Nanobody edits on the strand edges of LSm3

A protein face made of β-strands poses a mixed chemical problem: exposed backbone needs hydrogen-bond partners, greasy side chains need cover, and the charges among them must be accommodated. The target here, U6 snRNA-associated Sm-like protein LSm3, presented such a face to a 126-residue nanobody. All structures and outcomes were computed, not measured, so any predicted effect on binding may be mistaken.

Target sequence: MVDNVDPQQTTNTIEEPLDLFRLSLDEQIYVKMRNDRELRGRLHAYDQHLNIILGNVEETIYKSTKRNIPMLFVQGDGVVLVALH

Starting nanobody: QVQLVESGGGPVEAGGSLRLSCAASGRNIMKTATAWFRQAPGKEREFLSVLMRQVISPSIADSVKGRFTMSRDPAKITVYLQMNGLKPEDTAVYYCAAFREPPHRALTGMLFKQDWGQGTQVTVSS

This is the structural model for those sequences.
């Protein structure tokens, strides 16, 4: 008779944007901004306010203009969508 | 314009260690994020490690994982890069970068570009 109670208060489930960032660290991600900018880059850091640091960023504006940016700080209030790449 | 100043570079033998420092000259521009990069001869700048606000990210370049560690002075905004087990391929100019708020926030307040320091040379002899 083994009473195996695991008091898991902080779960490993992916239910919040921070869970996605935590699991996406060092991975290529896609970020859509509210001003029609799209960013593709490697996720190097994030914080509790969904601010992120991307490296080797390809920025696309209106699906036509592309720029490469070595490193970019992205403020969380401007983010509409984040996806794994 | 505020400048970032790297220091602590120099010649070192393979297997040796160095600790680099990065400090802001003038205004405190390191409060959003500070990062270490390096650029070896003939290569593009390579991301190494980043501190976002008070938290050092576990993201670190694969080439230096387990050997390089970023840290900070809790009383100041000086950041460090501890480099252990140095190899000849670590020979590069090492840069710190910080993110300055744009002078005009209306259009670019969501994206901050990096400002670079002048760099400090690390040369690892075999």
């Amino acid at each position: 008779m083994v009473d195996n109670v695991d008091p898991q208060q902080t779960t490993n489930t992916i239910e919040e944007p921070l869970d996605l960032f935590r699991l996406s660290l060092d991975e290529q991600i896609y970020v859509k901004m509210r001003n029609d900018r799209e960013l593709r880059g490697r996720l190097h850091a994030y914080d509790q306010h969904l601010n992120i640091i991307l490296g080797n960023v390809e920025e696309t504006i209106y699906k036509s203009t592309k720029r490469n940016i070595p490193m970019l700080f992205v403020q969380g209030d401007g983010v509409v969508l984040v996806a794994l790449h | 314009q505020v400048q970032l100043v790297e220091s602590g570079g120099g010649p070192v033998e393979a297997g040796g260690s160095l600790r680099l420092s990065c400090a802001a000259s003038g205004r405190n521009i390191m409060k959003t994020a500070t990062a270490w990069f390096r650029q070896a001869p003939g290569k593009e700048r390579e991301f190494l490690s980043v501190l976002m606000r008070q938290v050092i990210s576990p993201s670190i370049a694969d080439s230096v994982k387990g050997r390089f560690t970023m840290s900070r002075d809790p009383a100041k905004i000086t950041v460090y890069l501890q480099m252990n087990g140095l190899k000849p391929e670590d020979t590069a100019v090492y840069y710190c970068a910080a993110f300055r708020e744009p002078p005009h926030r209306a259009l670019t307040g969501m994206l901050f570009k990096q400002d670079w320091g002048q760099g400090t040379q690390v040369t690892v002899s075999s």

Residues are numbered sequentially along each chain, not by an antibody scheme. At the outset, the binder's CDR2 lay across target residues His44 to Asp47, with binder Met52 reaching Ile53 and Phe73. CDR3 covered the target's Met71 to Gln75, while framework residues Phe37 and Phe47 also touched Met71. Each mutant was made from, and compared with, the best design so far, called the incumbent.

The first mutant combined T32I and F112W, and its predicted binding was weaker. Binder Thr32 in CDR1 and Phe112 in CDR3 had both rested against target Phe73, with Phe112 also pairing with its backbone. The larger side chains may have crowded that ring, but no reliable pose emerged to show which was at fault.

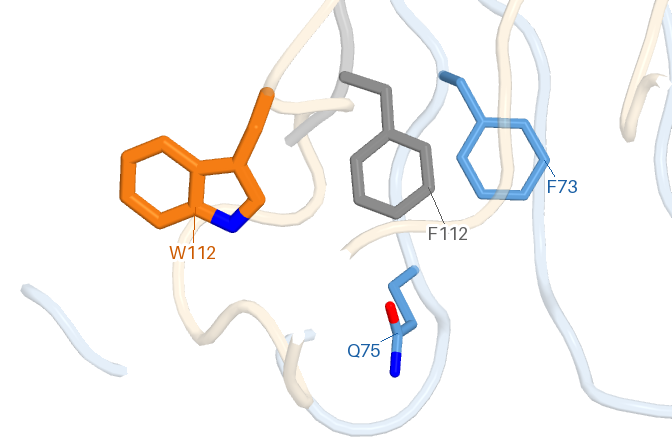
F112W overlaid on the earlier pose near target Phe73 and Gln75, with the old side chain gray, the new one orange and target residues blue. Only one of the repeated predictions is pictured each time, with dashes for its possible hydrogen bonds; a bond that most other predictions lack is treated as absent in the text.

F112G alone was predicted to diminish binding greatly, and the complex again could not be placed with confidence. Glycine removed the ring that had covered target Phe73 and loosened the backbone, which suggested that this version of CDR3 relied on Phe112 as an anchor.

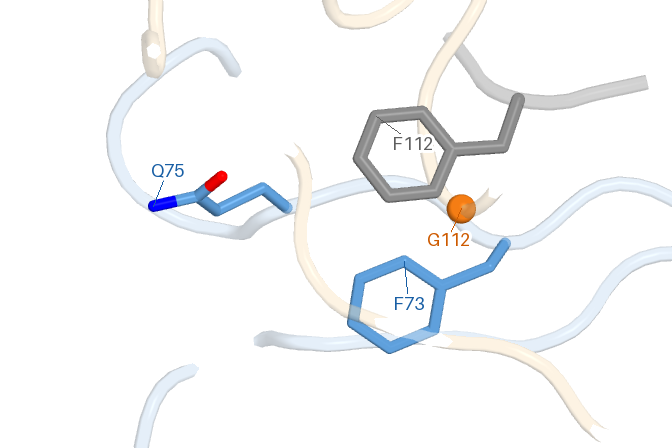
F112G beside target Phe73 and Gln75.

With P58S, the nanobody was more likely to bind, by the model. In CDR2, Pro58 had touched target Leu25, whereas serine lay against Ala45, and binder Gln54 gained a hydrogen bond to target His49. Releasing proline's backbone constraint plausibly let the loop settle along the strand, although binder Met52 lost some packing. This mutant became the incumbent.

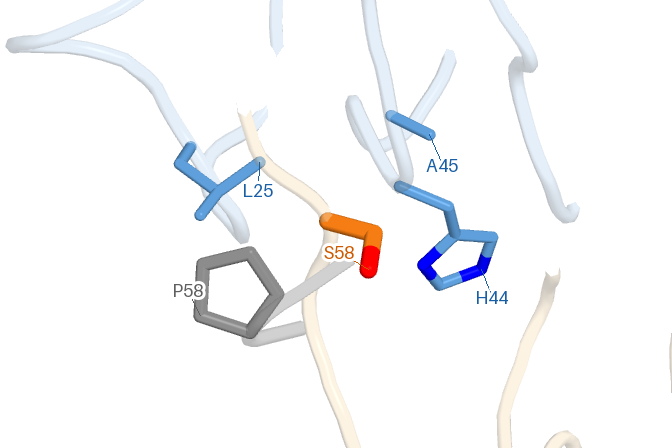
P58S among target Leu25, His44 and Ala45.

Pairing A97F with Q114R, both in CDR3, gave weaker predicted binding. Binder position 97 made no steady contact before or after. Gln114 had touched target Pro70 and hydrogen-bonded to the Met71 backbone, and arginine kept none of this. The pose shifted and binder Met110 lost its backbone pairing with target Gln75, though either edit could have caused the movement.

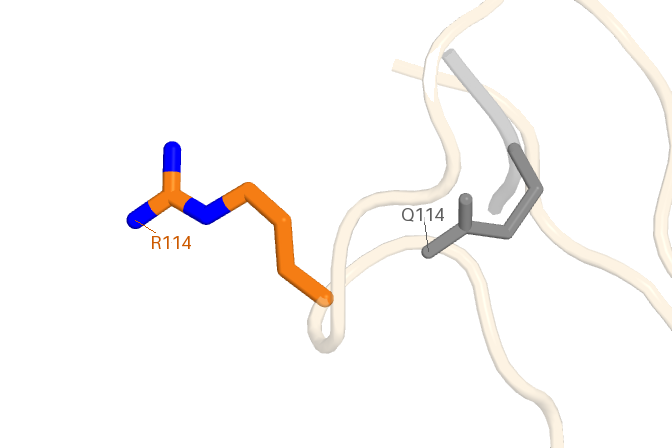
Q114R, with the old binder overlaid on the new pose and no target residue near enough to draw.

The CDR2 edits V55W and S59I left the binder far less likely to bind, by the model. Val55 had only grazed target Ala45 to Asp47, but Ser59 had touched Leu25 and Asp26 and hydrogen-bonded to both the backbone and side chain of His44. Isoleucine has no hydroxyl for such a polar niche, and tryptophan added considerable bulk. No dependable pose was available to separate these explanations.

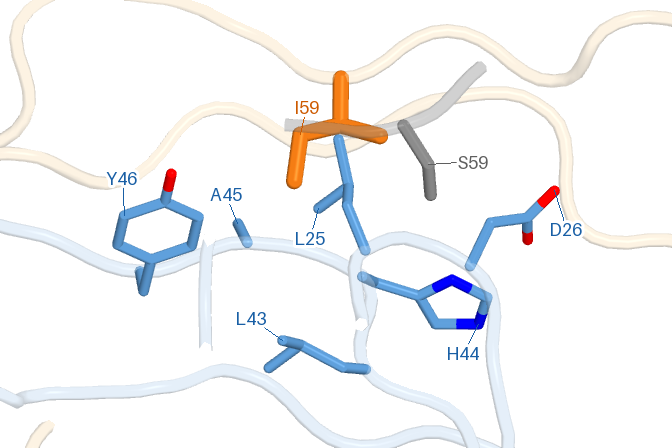
S59I overlaid on the earlier pose beside target Leu25, Asp26 and Leu43 to Tyr46.

Q54N together with F99V was predicted to boost binding. In CDR2, the shorter Asn54 gave up the hydrogen bond to target His49 and only skimmed Asp47 and Gln48. In CDR3, Val99 kept hold of target Met71 and Phe73 but no longer reached Ile53 or Leu72. Binder Met52 regained target Ile52 and Phe73, perhaps because the smaller valine left it room. Neither edit was tested alone, and both passed into the new incumbent.

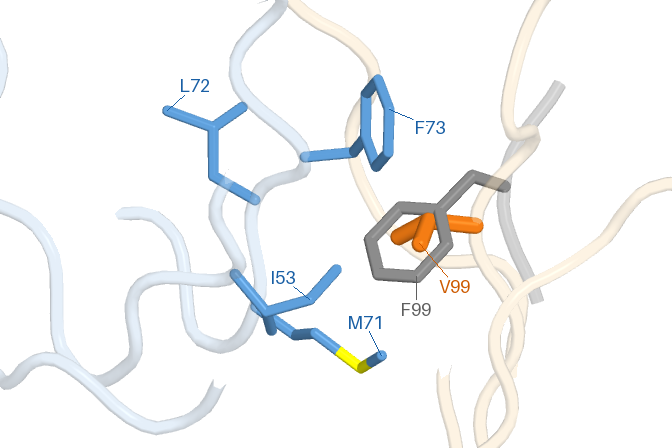
F99V facing target Ile53, Met71, Leu72 and Phe73.

Predicted binding was weaker for the mutant carrying H104F and M110T in CDR3. Binder His104 had lain against target His49, while phenylalanine found no steady partner. Met110 had packed against target Met33, Asn35 and Gly78 and paired with the Gln75 backbone. In the shifted pose, Thr110 merely brushed target Ile69, Met71 and Leu72, and binder Leu107 reached Met33 instead, evidently without enough compensation.

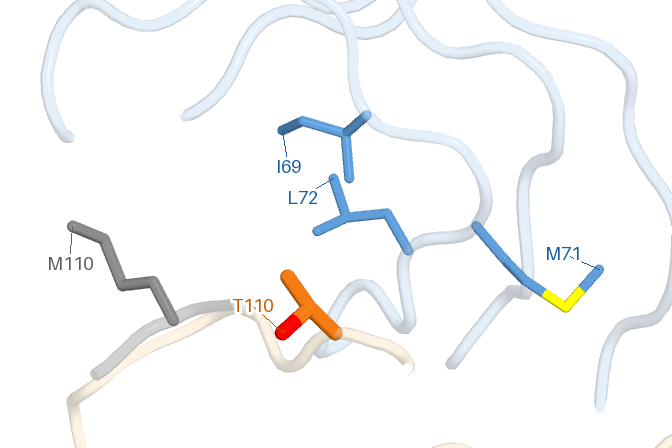
M110T near target Ile69, Met71 and Leu72, with the old binder overlaid on the new pose.

R100F and E101F, also in CDR3, were together predicted to diminish binding. Binder Arg100 had scarcely touched target Phe73, and its replacement made no lasting contact. Phe101 stayed against Phe73 and removed the like-charge encounter between Glu101 and target Asp47. However, the pose moved, parting binder Met110 from the target's Gln75 backbone and binder Leu111 from target Leu39. Those losses may have outweighed the electrostatic relief.

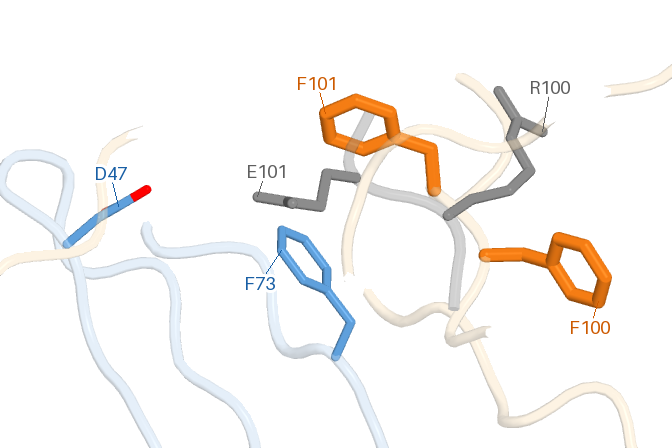
R100F and E101F with target Asp47 and Phe73.

When M110T was combined with F112G, predicted binding was stronger, and the mutant became the incumbent. Thr110 only grazed the target around Arg67 to Leu72, and Gly112 had no steady contact, but the pose changed and other CDR3 residues took over. Binder Leu107 now sat against target Met33 and paired with the Gln75 backbone, as Met110 had done. Binder Gly109 paired with target Phe73 in place of Phe112, and binder Leu111 paired with Met71.

In effect, the loop had slipped by three residues along the target strand. Binder Ala33 and Val50 also gained packing on target Ile53, and Glu101 no longer approached target Asp47. Both edits had appeared in less favored mutants, so their value seemed to depend on context: removing both old anchors may have let the loop commit to a new alignment.

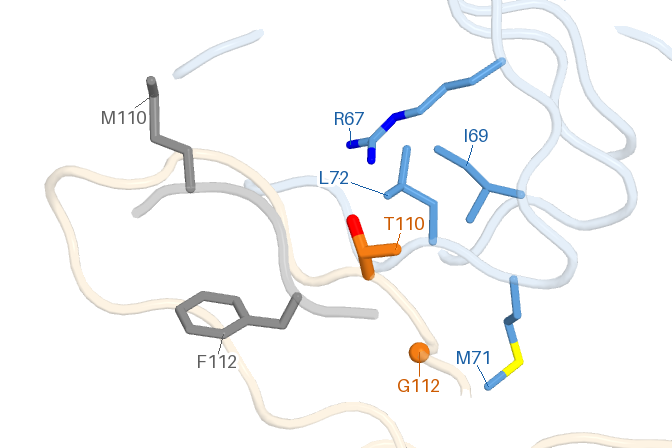
M110T and F112G near target Arg67, Ile69, Met71 and Leu72, with the old binder overlaid on the new pose.

N54K with P102L made the nanobody less likely to bind, by the model. Lys54 in CDR2 remained as peripheral as asparagine had been. In CDR3, Pro102 had packed against target Phe73 and Gln75, with its backbone hydrogen-bonded to Gln75, whereas leucine retained only Phe73. Binder Leu111 also lost its pairing with target Met71, consistent with a less well organized loop.

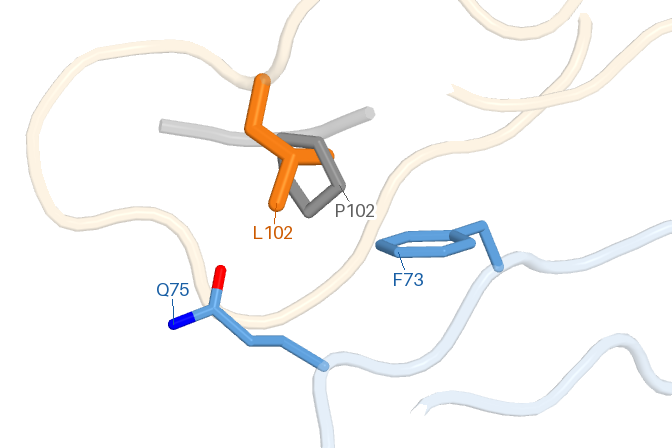
P102L beside target Phe73 and Gln75.

A35S and S58D brought a large drop in predicted binding. Ser35 in CDR1 still touched target Met71, and Asp58 in CDR2 still touched Ala45, but each put a more polar group against a nonpolar partner. Backbone hydrogen bonding suffered too, between binder Ser59 and target His44 and between binder Leu111 and target Met71.

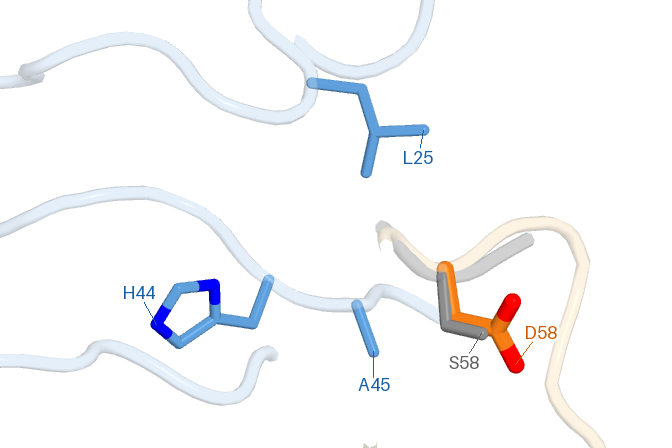
S58D among target Leu25, His44 and Ala45.

On its own, P102E was predicted to diminish binding sharply. Glutamate kept none of proline's contacts with target Phe73 and Gln75, and neighboring binder Glu101 left Phe73 as well. Binder Arg105 meanwhile came close to the like charge of target Arg37. Proline probably supplied both a compact nonpolar surface and a useful bend in the loop.

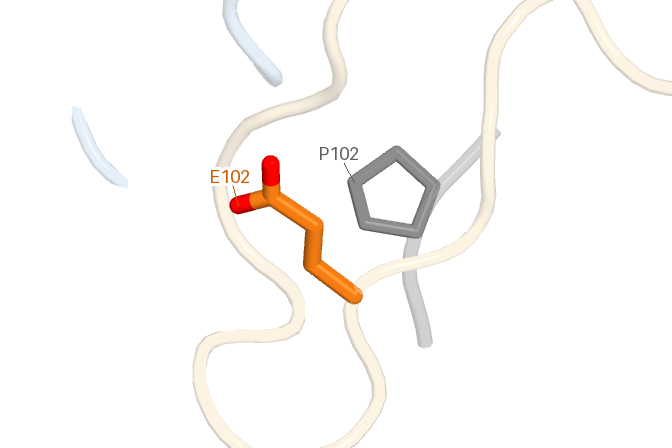
P102E, with the old binder overlaid on the new pose and no target residue within drawing range.

Predicted binding was also much weaker with S58E. Glutamate still lay against target Ala45, but binder Ser59 lost target Leu25, and binder Val50 and Leu111 lost interactions with Met71. Taken with the aspartate mutant, this suggested that a carboxylate was costly here, whether through partial burial or the proximity of target Asp26.

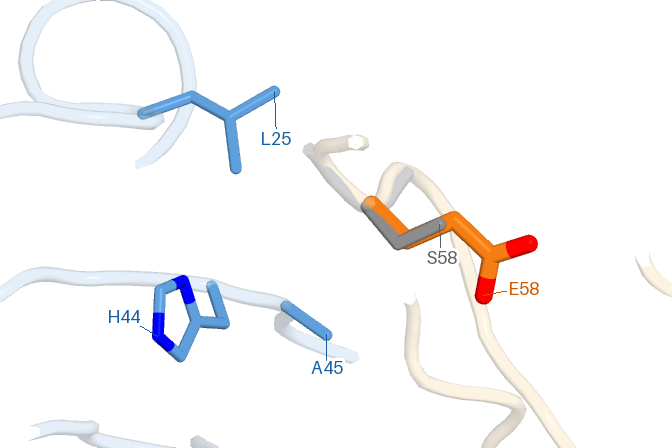
S58E beside target Leu25, His44 and Ala45.

The mutant bearing P102N and L107M was far less likely to bind, by the model. Asn102 lost the grip that proline had on target Phe73 and Gln75. Met107 preserved the backbone pairing with Gln75 and the packing against target Arg34 and Asn35, but exchanged Met33 for Gly78. The earlier proline replacements made position 102 a likely contributor, without clearing methionine.

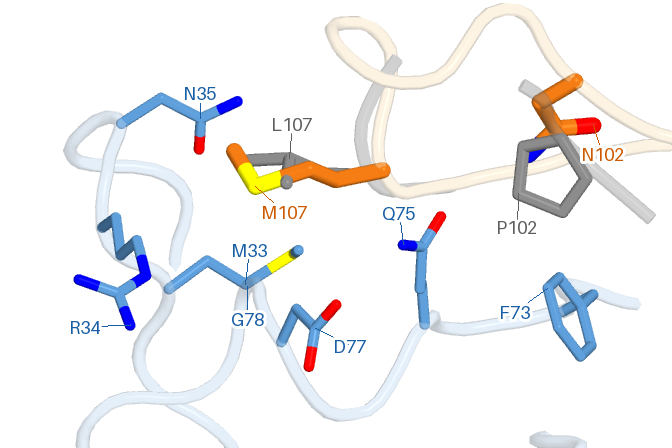
P102N and L107M with target Met33 to Asn35, Phe73, Gln75, Asp77 and Gly78.

S59T was predicted to diminish binding. Threonine preserved serine's hydrogen bonds to target His44 and its contacts with Leu25 and Asp26, even adding packing against His44, so the local contacts did not explain the result. Farther away, binder Val99 and Glu101 left target Phe73, hinting that the added methyl group slightly altered how the nanobody sat.

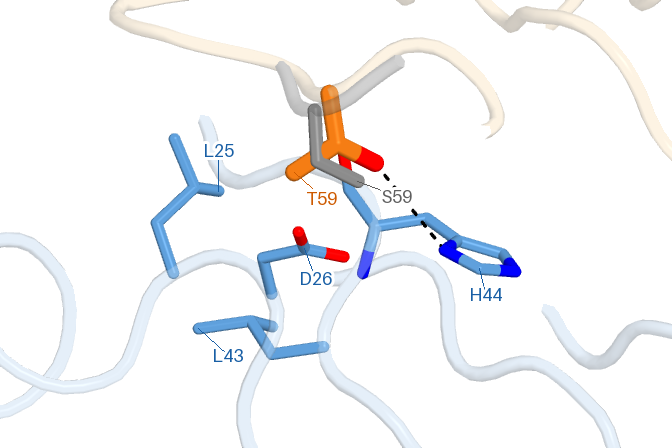
S59T among target Leu25, Asp26, Leu43 and His44.

For L107D, predicted binding was far weaker. Leucine had nestled against target Met33, Arg34 and Asn35 and paired with the Gln75 backbone, whereas aspartate only skirted Arg37 and Gln75. Binder Arg105 also moved near target Arg34. Despite its flanking arginines, this patch appeared to favor a hydrophobic side chain over an opposite charge.

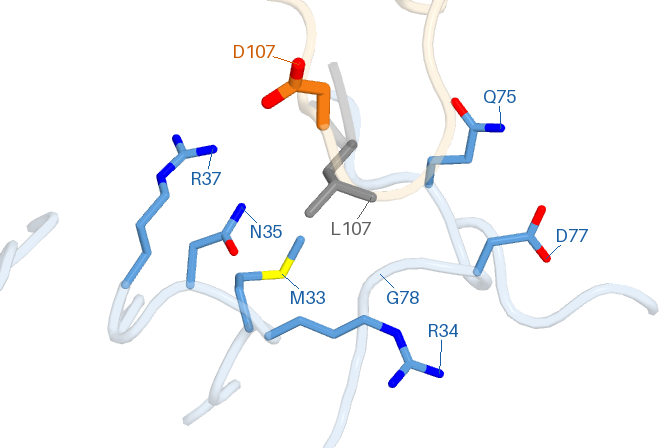
L107D with target Met33 to Asn35, Arg37, Gln75, Asp77 and Gly78.

I56L in CDR2 made binding less likely, by the model. Leucine touched the same target residues as isoleucine, Leu18 and Tyr46 to Gln48, and kept the backbone pairing with Tyr46. Binder Val50 and Leu111 lost interactions with target Met71, but the link was unclear. Isoleucine's β-branch may simply have suited an extended backbone better.

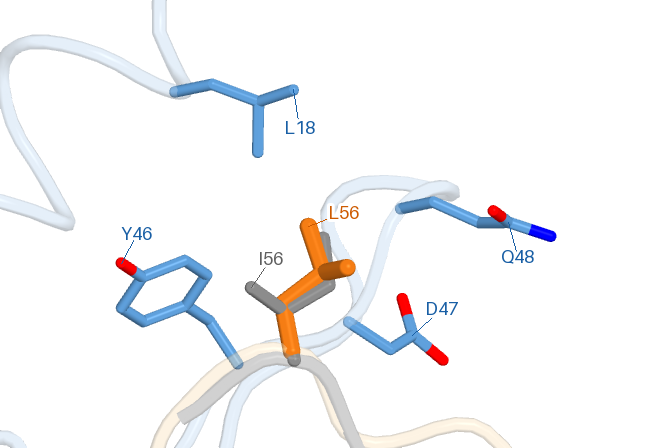
I56L against target Leu18, Tyr46, Asp47 and Gln48.

Together, P102R and L107I were predicted to diminish binding greatly. Arg102 made only glancing contact with target Gln75 and none with Phe73. Ile107 kept target Met33 but lost Arg34, Asn35 and the backbone pairing with Gln75. Both of the loop's holds on Gln75 were thus largely gone, and the cost could not be divided between the edits.

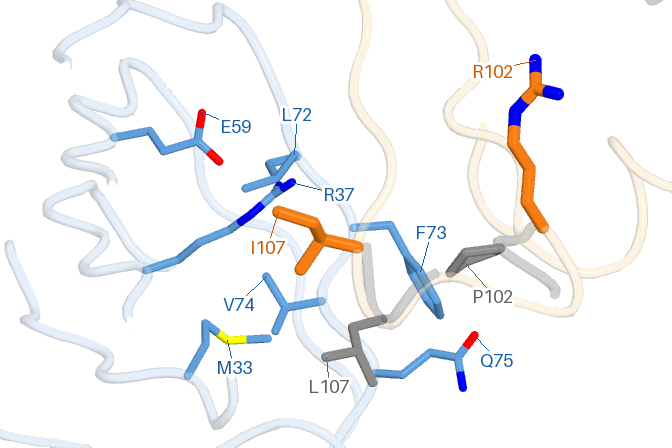
P102R and L107I with target Met33, Arg37, Glu59 and Leu72 to Gln75.

S57W with L107Q gave much weaker predicted binding. In CDR2, Trp57 kept serine's backbone pairing with target Tyr46 and spread over Leu25, Asp26 and Leu43 to Tyr46. Gln107 still paired with target Gln75 but left Met33, Arg34 and Asn35 for Gly78. Binder Ala33 lost target Ile53, and binder Ala35 and Val50 lost Met71, so the broader contact at the rim came with poorer packing at the center.

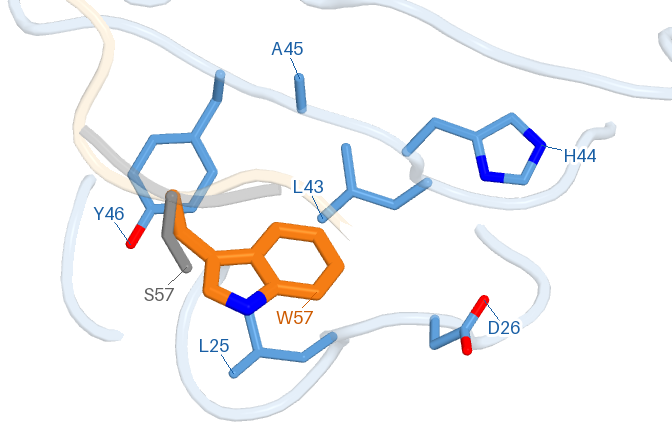
S57W beside target Leu25, Asp26 and Leu43 to Tyr46.

The best design overall was therefore the incumbent carrying Q54N, P58S, F99V, M110T and F112G. It was far more likely to bind than the starting nanobody, by the model, and its predicted interface was confident.

Final nanobody: QVQLVESGGGPVEAGGSLRLSCAASGRNIMKTATAWFRQAPGKEREFLSVLMRNVISSSIADSVKGRFTMSRDPAKITVYLQMNGLKPEDTAVYYCAAVREPPHRALTGTLGKQDWGQGTQVTVSS

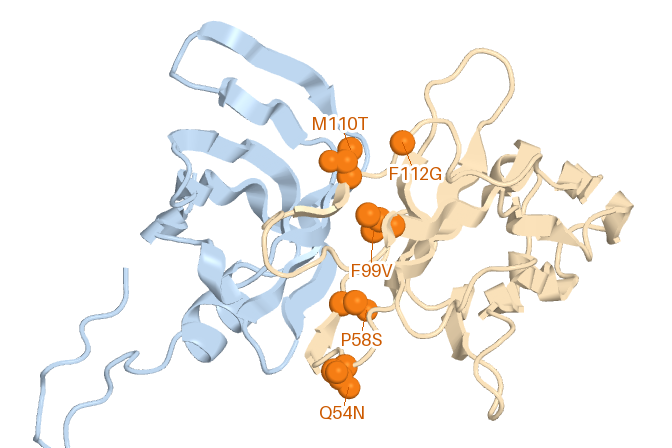
The whole final complex, with the target pale blue, the binder pale orange and side chains that differ from the start as orange spheres.

The predictions favored a binder that paired with two target strands and covered the hydrophobic surface between them. Along target His44 to Tyr46, this meant isoleucine at binder position 56 and small, uncharged serines at 57 to 59. Along target Met71 to Gln75, it meant backbone hydrogen bonds from binder Leu107, Gly109 and Leu111, with leucine at 107 covering target Met33 and proline at 102 resting on Phe73 and Gln75. Between the strands, binder Ala33, Ala35, Val50, Met52 and Val99 offered nonpolar cover to target Ile53, Met71 and Phe73, although their individual contributions were not isolated.

The predictions disfavored acidic residues at binder positions 58, 102 and 107, every tested replacement of Pro102 or Leu107, and even conservative changes at 56 and 59. No mutant that introduced an aromatic side chain improved on its incumbent. What the modelled site rewarded was a close fit with backbone pairing intact, which in CDR3 was best achieved with threonine at 110 and glycine at 112 together.